# A Nanobody Interface with the Transcriptional Regulator RprY

The site considered here on RprY, a transcriptional regulatory protein from Bacteroidota, poses a problem of mixed chemistry. Hydrophobic side chains from its helices and strands lie beside loops crowded with charges of both signs, so a binder must cover nonpolar surface without stranding a charge or setting it against its like. Every structure and outcome below is computed, and none rests on a binding measurement.

Target sequence: MKSLSKLSPKENELLRLLALHENDLMPRDLALNKIWKDDNYFTSRSMDVYIAKLRKYLKDDERVEIVNIHGEGFRLITNREDEYI

Starting nanobody: QVQLVESGGGSVQAGGSLRLSCAASGYIFNVQTMGWFRQAPGKEREGVAALLTVLRRRYYADSVKGRFTVSLDNAKNTVYLQMNSLKPEDTALYYCAASLLLGKLRLNPETYDYWGQGTQVTVSA

A model of the two together, with the target as the first chain:
């Protein structure tokens, strides 16, 4: 159960890299080389799985979205406006 | 294991300001959310503010809107709560808390894994 509520090391590293490029392109090759230490067909497929997991974790936050920039990478779109509850 | 140590509490007259600090240590790489909570005598613990450490999104209780600001100094692994325009109803024991959960955690104390010992804030009329 705890694994469903916590990020794995690669998920955490990927989220942090996306946030470093917040609202800009995180290039696919940059992420693969930095986090997976290799850029090939298998690591590319692995990263896509991790992106899907991060999207799932963030799906209920309407102000946060990970979008695919076709052929180039991903972009974390976020609004840092404070939220009152 | 994460350790949290609050400081900066004290007594102040209404309208005054205080800044609370929460120094975090241990395995903090996995901490996704830091929160501030408070508990007045005879009341339930309530969420005051929270910060997503990676996404930098901030959440506040409506009761502190425009008066309190949460922030993070990554170099010092320290979260702050700047409290301005303090009111007697802000009097409480203030706790820092940390959560390993990512997502819509908000100000729900049940989702926080680690807690500090608390620092007292007293606001006199």
């Amino acid at each position: 159960m705890k694994s469903l509520s916590k990020l794995s090391p690669k998920e955490n590293e990927l989220l942090r890299l996306l946030a470093l490029h917040e609202n800009d392109l995180m290039p696919r090759d940059l992420a693969l080389n930095k986090i997976w230490k290799d850029d090939n067909y298998f690591t590319s497929r692995s990263m896509d799985v991790y992106i899907a997991k991060l999207r799932k974790y963030l799906k209920d936050d309407e102000r946060v979205e990970i979008v695919n920039i076709h052929g180039e990478g991903f972009r974390l779109i976020t609004n840092r406006e404070d939220e009152y509850i | 294991q994460v350790q949290l140590v609050e400081s900066g509490g004290g007594s102040v007259q209404a309208g005054g300001s205080l800044r609370l600090s929460c120094a975090a240590s241990g395995y903090i790489f996995n901490v996704q959310t830091m929160g501030w909570f408070r508990q007045a005598p005879g009341k339930e613990r309530e969420g005051v503010a929270a910060l997503l450490t990676v996404l930098r999104r901030r959440y506040y209780a409506d009761s502190v809107k425009g008066r309190f600001t949460v922030s993070l100094d990554n170099a010092k692994n320290t979260v702050y709560l700047q409290m301005n325009s303090l009111k007697p109803e802000d009097t409480a024991l203030y706790y820092c808390a940390a959560s390993l959960l990512l997502g819509k955690l908000r100000l729900n104390p049940e989702t926080y894994d680690y807690w500090g010992q608390g620092t007292q804030v007293t606001v006199s009329a």

Residues are numbered sequentially along each chain, not by an antibody scheme. Every substitution is in the binder, and each round is compared with the current lead, initially the starting nanobody.

## The helical face and the adjoining strand

Round 1 makes F29S and Q32D in CDR1. The binder's F29 rests against target N12 and R16 and shares backbone hydrogen bonds with them, while its Q32 hydrogen-bonds to N12. The predicted result is much weaker binding. The variant has no reliable modelled position on the target, so its contacts cannot be read. Losing the ring may matter, but so may the new charge.

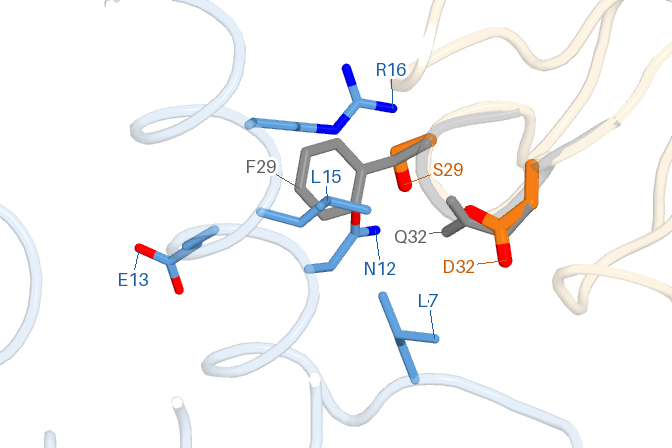
F29S and Q32D laid onto the earlier design's pose near target N12, E13 and R16, with old side chains gray, new ones orange and target residues blue. These views use one predicted model apiece and draw its polar contacts as dashes; the description keeps to bonds found in a majority of the models.

Round 2 combines L55R in CDR2 with L107Y in CDR3, replacing leucines that lie against target V64 and I85, respectively. Provided both are present, the binder's hold is expected to loosen greatly. No dependable arrangement emerges. Both nonpolar contacts receive larger, more polar groups, and either could be responsible.

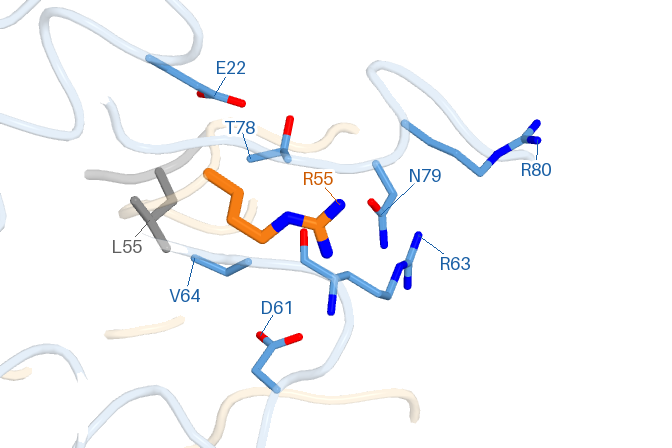
L55R with target D61, R63, V64 and R80.

Round 3 tests V54Q and R56W. The binder's V54 touches target L15 and R16, and its R56 leans on target R80 despite their shared charge. Applied to this binder, the pair is predicted to be highly detrimental. The docking becomes uncertain. Any relief of repulsion may be outweighed by tryptophan's bulk or by a polar amide beside target L15.

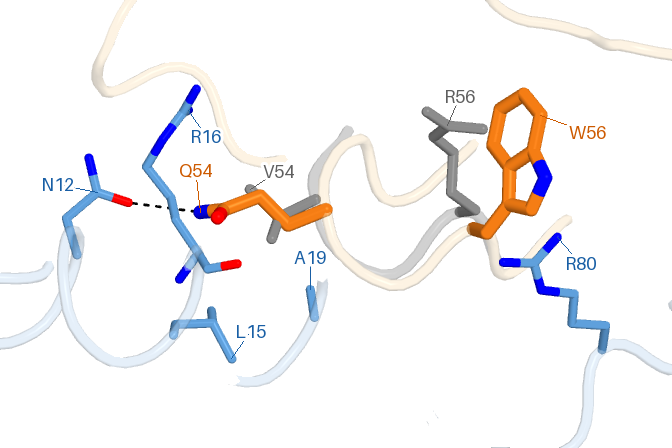
V54Q and R56W with target L15, R16 and R80.

Round 4 brings Q32H and R58N. The binder's Q32 hydrogen-bonds to target N12, while its R58 forms a salt bridge with target D82 and pairs backbones with E83. Introducing them gives a decline in predicted binding, milder than those above. The complex is again poorly defined. Asparagine cannot keep the salt bridge, although the histidine may also contribute.

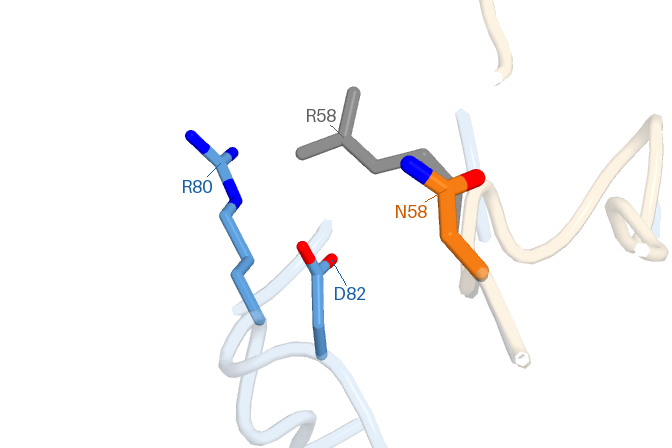
R58N with target R80 and D82.

Round 5 makes F29G alone, removing the ring that covers target N12 and R16. Predicted affinity worsens sharply. No trustworthy pose remains, but here the cause is a single substitution. Glycine can still make backbone hydrogen bonds, so the loss probably reflects missing side-chain packing, a floppier CDR1, or both.

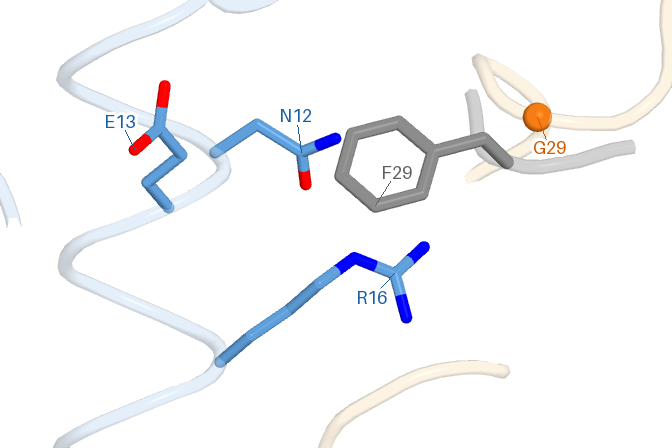
F29G with target N12, E13 and R16.

## CDR2, CDR3 and the surfaces they share

Round 6 pairs R57G with L102P. The binder's R57 forms salt bridges with target D61 and E83, hydrogen-bonds to the N79 backbone, and lies against V64 and the like-charged R63. Its L102 contacts target L7 and L58. Carrying both, the binder is predicted to bind far worse than the current lead. Its placement is unresolved. Glycine removes a long side chain and proline constrains CDR3, and these effects cannot be separated.

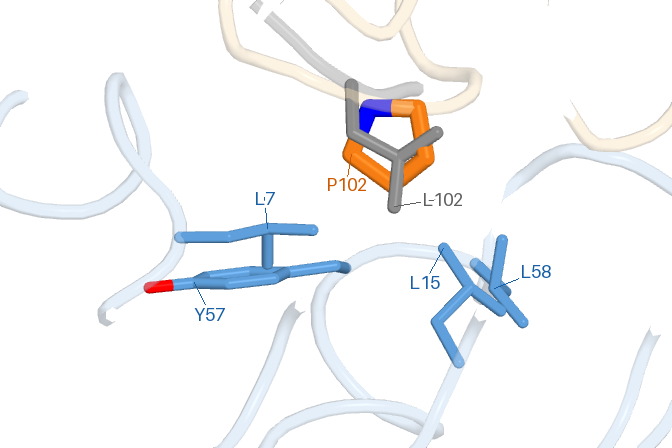
L102P with target L7, L15, Y57 and L58.

Round 7 makes L55A and L101Y. The binder's L55 sits on target V64, whereas its L101 only grazes target S5 and K6. This variant is expected to bind much more weakly. It too lacks a settled pose. Alanine may leave a hydrophobic gap, or tyrosine may crowd the target's N-terminal loop.

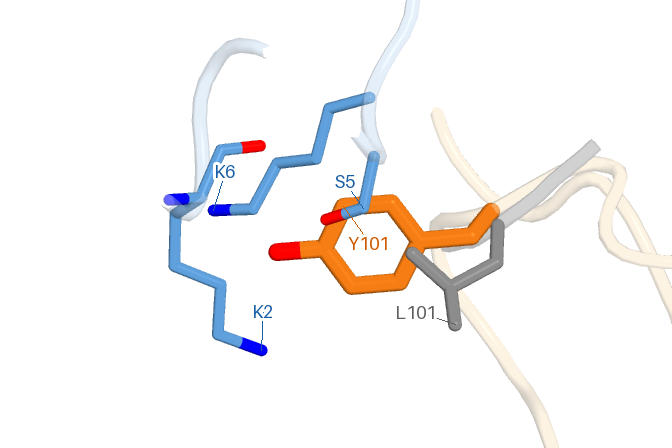
L101Y laid onto the earlier design's pose beside target K2, S5 and K6.

Round 8 tests R57K and G103F. The binder's R57 lies among target D61, R63, V64 and E83, and its G103 just brushes target Y57. With both in place, the modelled hold loosens considerably. The geometry is too uncertain to interpret. Lysine retains the charge but not arginine's hydrogen-bonding pattern, while phenylalanine adds bulk where the loop may need glycine's flexibility.

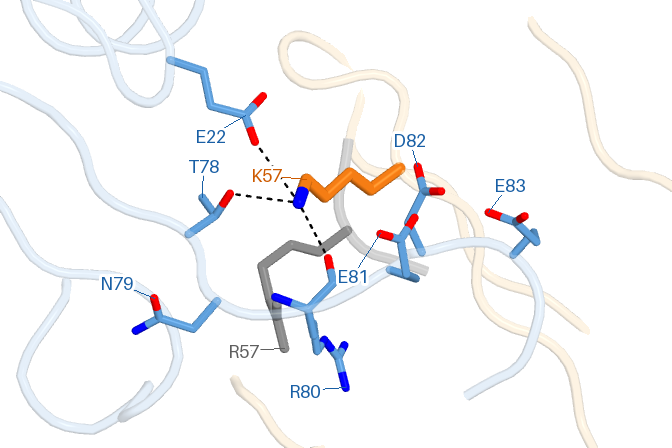
R57K with target N79, R80, D82 and E83.

Round 9 combines F29S with R106P. The binder's F29 covers target N12 and R16, and its R106 has no persistent partner on the target. The combination is predicted to be strongly detrimental. No convincing complex forms in the model. This agrees with the earlier removals of the ring, though proline may also distort CDR3.

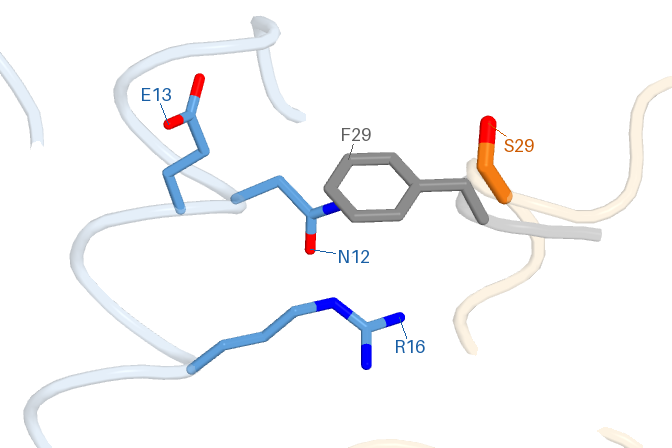
F29S with target N12, E13 and R16.

Round 10 makes R57L alone, exchanging the arginine that bridges target D61 and E83 but sits close to target R63. Introducing it yields an improvement in predicted binding, and the variant becomes the current lead. The leucine nestles against target R63, V64 and R80. The binder's R58 gains a backbone hydrogen bond with R63, and its Y59 now presses on target R63 and I85. Arginine stems offer nonpolar surface, and covering them without adding positive charge is apparently worth more than the lost salt bridges.

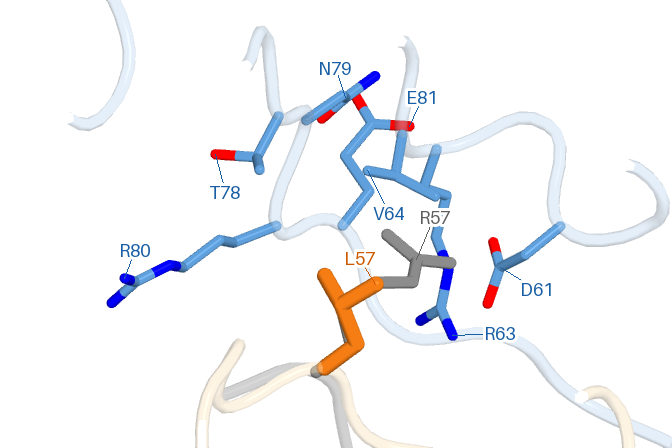
R57L with target D61, R63, V64 and R80.

Round 11 adds V54I and Y59G to this lead. The binder's V54 contacts target L15 and R16, while its Y59 hydrogen-bonds to target D61 and R63 and lies along R63, E83 and I85. Predicted affinity improves greatly, and both substitutions are carried forward. I54 keeps the same partners, and G59 scarcely reaches the target. The binder's L55 gains contact with target L76, and both L55 and R56 gain backbone hydrogen bonds with target R80. Losses include the hydrogen bonds from binder Q32 to target N12 and from binder D62 to target I85. Isoleucine may fill its site better, or removing tyrosine may let CDR2 settle, but neither is tested alone.

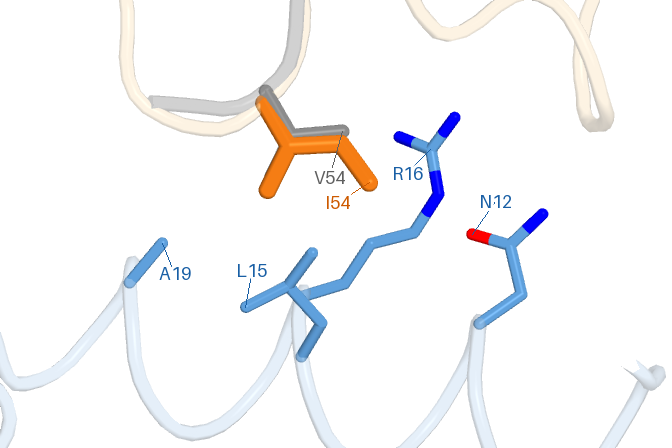
V54I with target N12, L15, R16 and A19.

Round 12 tries L55I, at a leucine that now touches target L58 and L76 and shares a backbone hydrogen bond with target R80. Carrying it, the binder is predicted to bind about as well as the current lead, which is retained. Isoleucine keeps the hydrogen bond and the L58 contact but trades target L76 for L15. The patch seems to accept either branching pattern in a hydrophobe of this size.

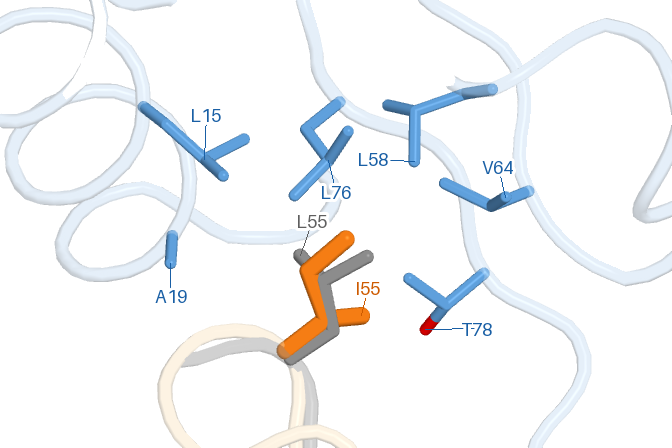
L55I with target L15, L58, V64 and L76.

## The target's terminal segments and their neighbors

Round 13 reverses a charge with K104D. In the current lead, the binder's K104 forms a salt bridge with target E83 while lying against the like-charged target K2. The variant is predicted to bind far worse. Aspartate does pair with K2, but the binder's R58 turns from target D82 to the side chain of E83 and loses its backbone pairing with that residue. The lysine may therefore help hold the target's acidic tail in register, a role the new salt bridge does not replace.

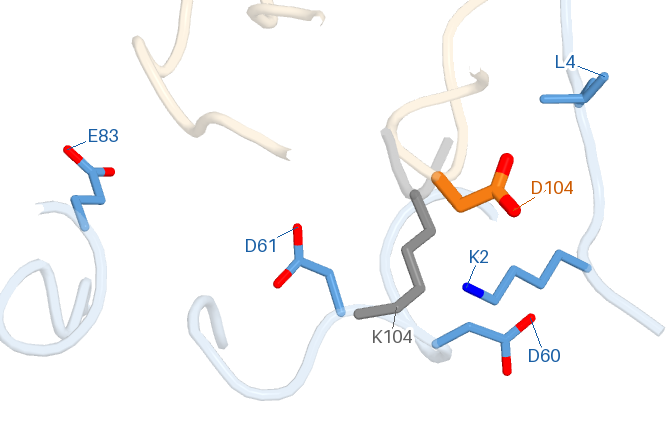
K104D with target K2, D60, D61 and E83.

Round 14 makes R58Q and L105W. The binder's R58 engages target R63, D82 and E83, whereas its L105 only skims target R63, E83 and I85. Provided both are present, the predicted hold weakens markedly. W105 lies on I85, but Q58 retains only the backbone hydrogen bond with R63. The binder's Y60 also loses its contacts with target D82, E83 and Y84. The tail appears to peel away, whether through the missing salt bridge or the bulky indole.

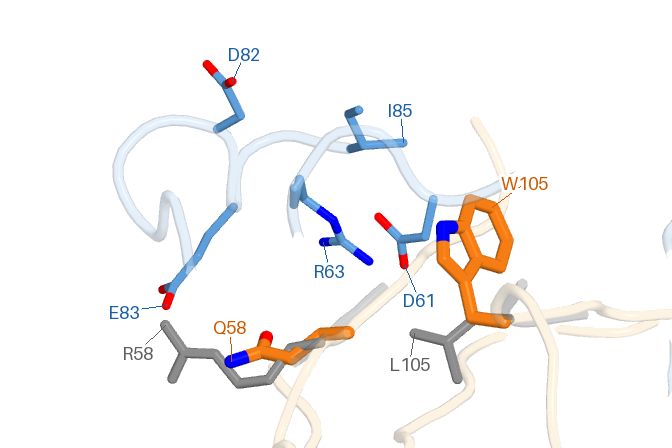
R58Q and L105W with target R63, D82, E83 and I85.

Round 15 combines L57I with L101A. The binder's L57 contacts target R63 and R80, and its L101 now spans target L4, S5 and K6. Together they are predicted to be very detrimental. I57 no longer reaches R80, and A101 gives up K6. Although the binder's L102 gains target L15 and Y57, CDR2 loses contacts with target L76, R80 and D82. Branching nearer the backbone may misalign CDR2, but the alanine could equally be responsible.

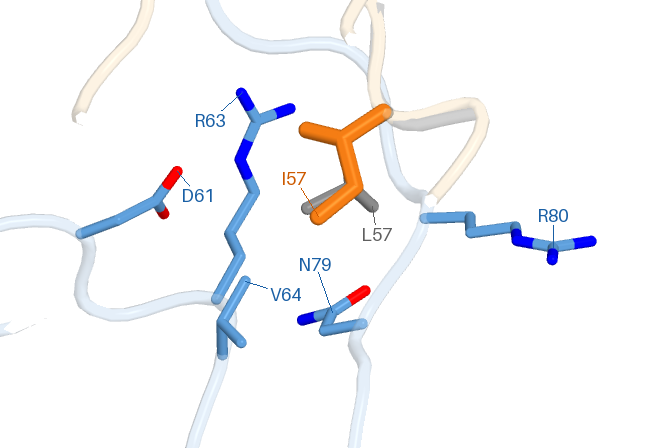
L57I with target R63, V64 and R80.

Round 16 makes L105P alone, at the leucine that lightly touches target R63, E83 and I85. Introducing it brings a steep decline in predicted binding. Proline makes only glancing contact with target D61 and R63, and the whole binder shifts. Its I54 and L55 reach target A19, while its R58 loses D82 and E83. The leucine's own contacts are too slight to explain this, suggesting that proline alters the shape of CDR3.

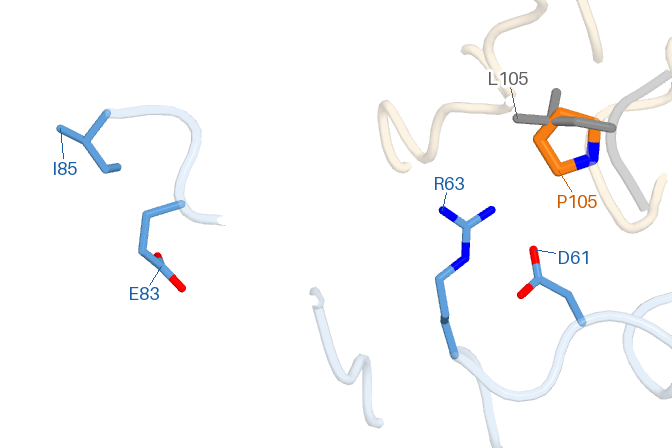
L105P with target D61, R63, E83 and I85.

Round 17 tests F29R and L102M. The binder's F29 lies on target N12 and R16, while its L102 contacts target L7 and L58 and pairs backbones with S5. Predicted affinity worsens substantially. Both positions keep their backbone hydrogen bonds. R29 gains a salt bridge with target E13, but it sits near the positive R16 and no longer packs against N12, while M102 loses target L58. Repulsion and poorer packing are both plausible causes.

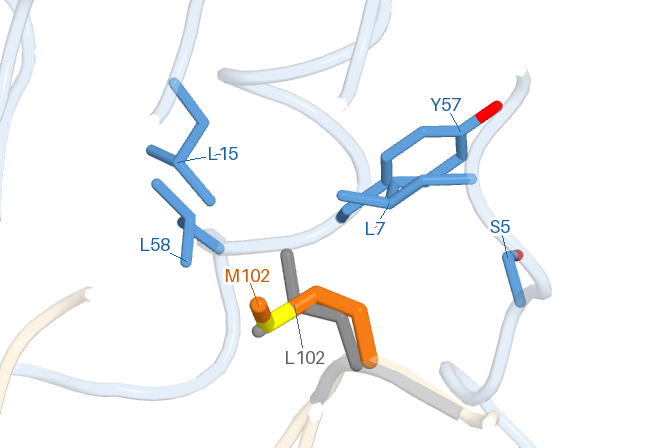
L102M with target S5, L7, L15 and L58.

## The resulting interface

The best design overall is that of round 11, carrying V54I, R57L and Y59G. It is predicted to bind far better than the starting nanobody, and its interface is modelled with confidence.

Final sequence: QVQLVESGGGSVQAGGSLRLSCAASGYIFNVQTMGWFRQAPGKEREGVAALLTILRLRGYADSVKGRFTVSLDNAKNTVYLQMNSLKPEDTALYYCAASLLLGKLRLNPETYDYWGQGTQVTVSA

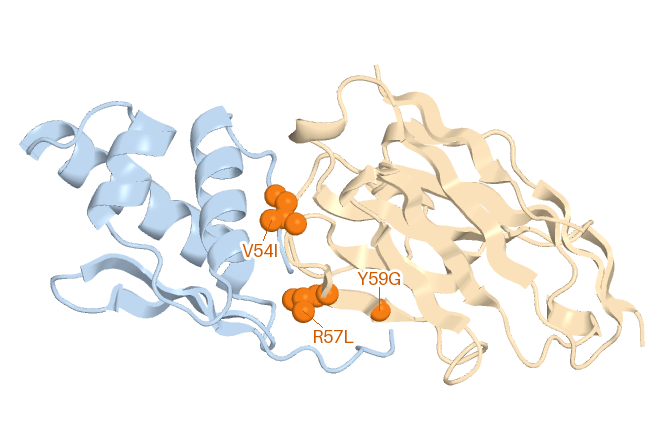
The whole final complex, with the target pale blue, the binder pale orange and the side chains that differ from the start as orange spheres.

The predictions favor a binder that presents uncharged packing surface to the target's helices and neighboring strands. This means phenylalanine at 29 over target N12 and R16, isoleucine at 54 against L15, leucine or isoleucine at 55 near L58, and leucine at 102 on L7 and L58. At binder position 57, leucine is preferred to arginine against target R63 and R80. Glycine at 59 is supported only in company with I54.

Positive charge is favored where it meets the acidic tail, with binder R58 on target D82 and binder K104 on target E83. The binder's R58 and framework Y60 also secure that tail through backbone pairing, which is lost in whole or part in several variants predicted to be weaker.

The clearest things to avoid, each shown by a single substitution, are glycine at 29, aspartate at 104 and proline at 105. Paired substitutions also caution against polar or charged side chains at the hydrophobic contacts and against added aromatic bulk in CDR3. At this site, the predictions do not reward a new salt bridge that comes at the expense of packing or backbone pairing.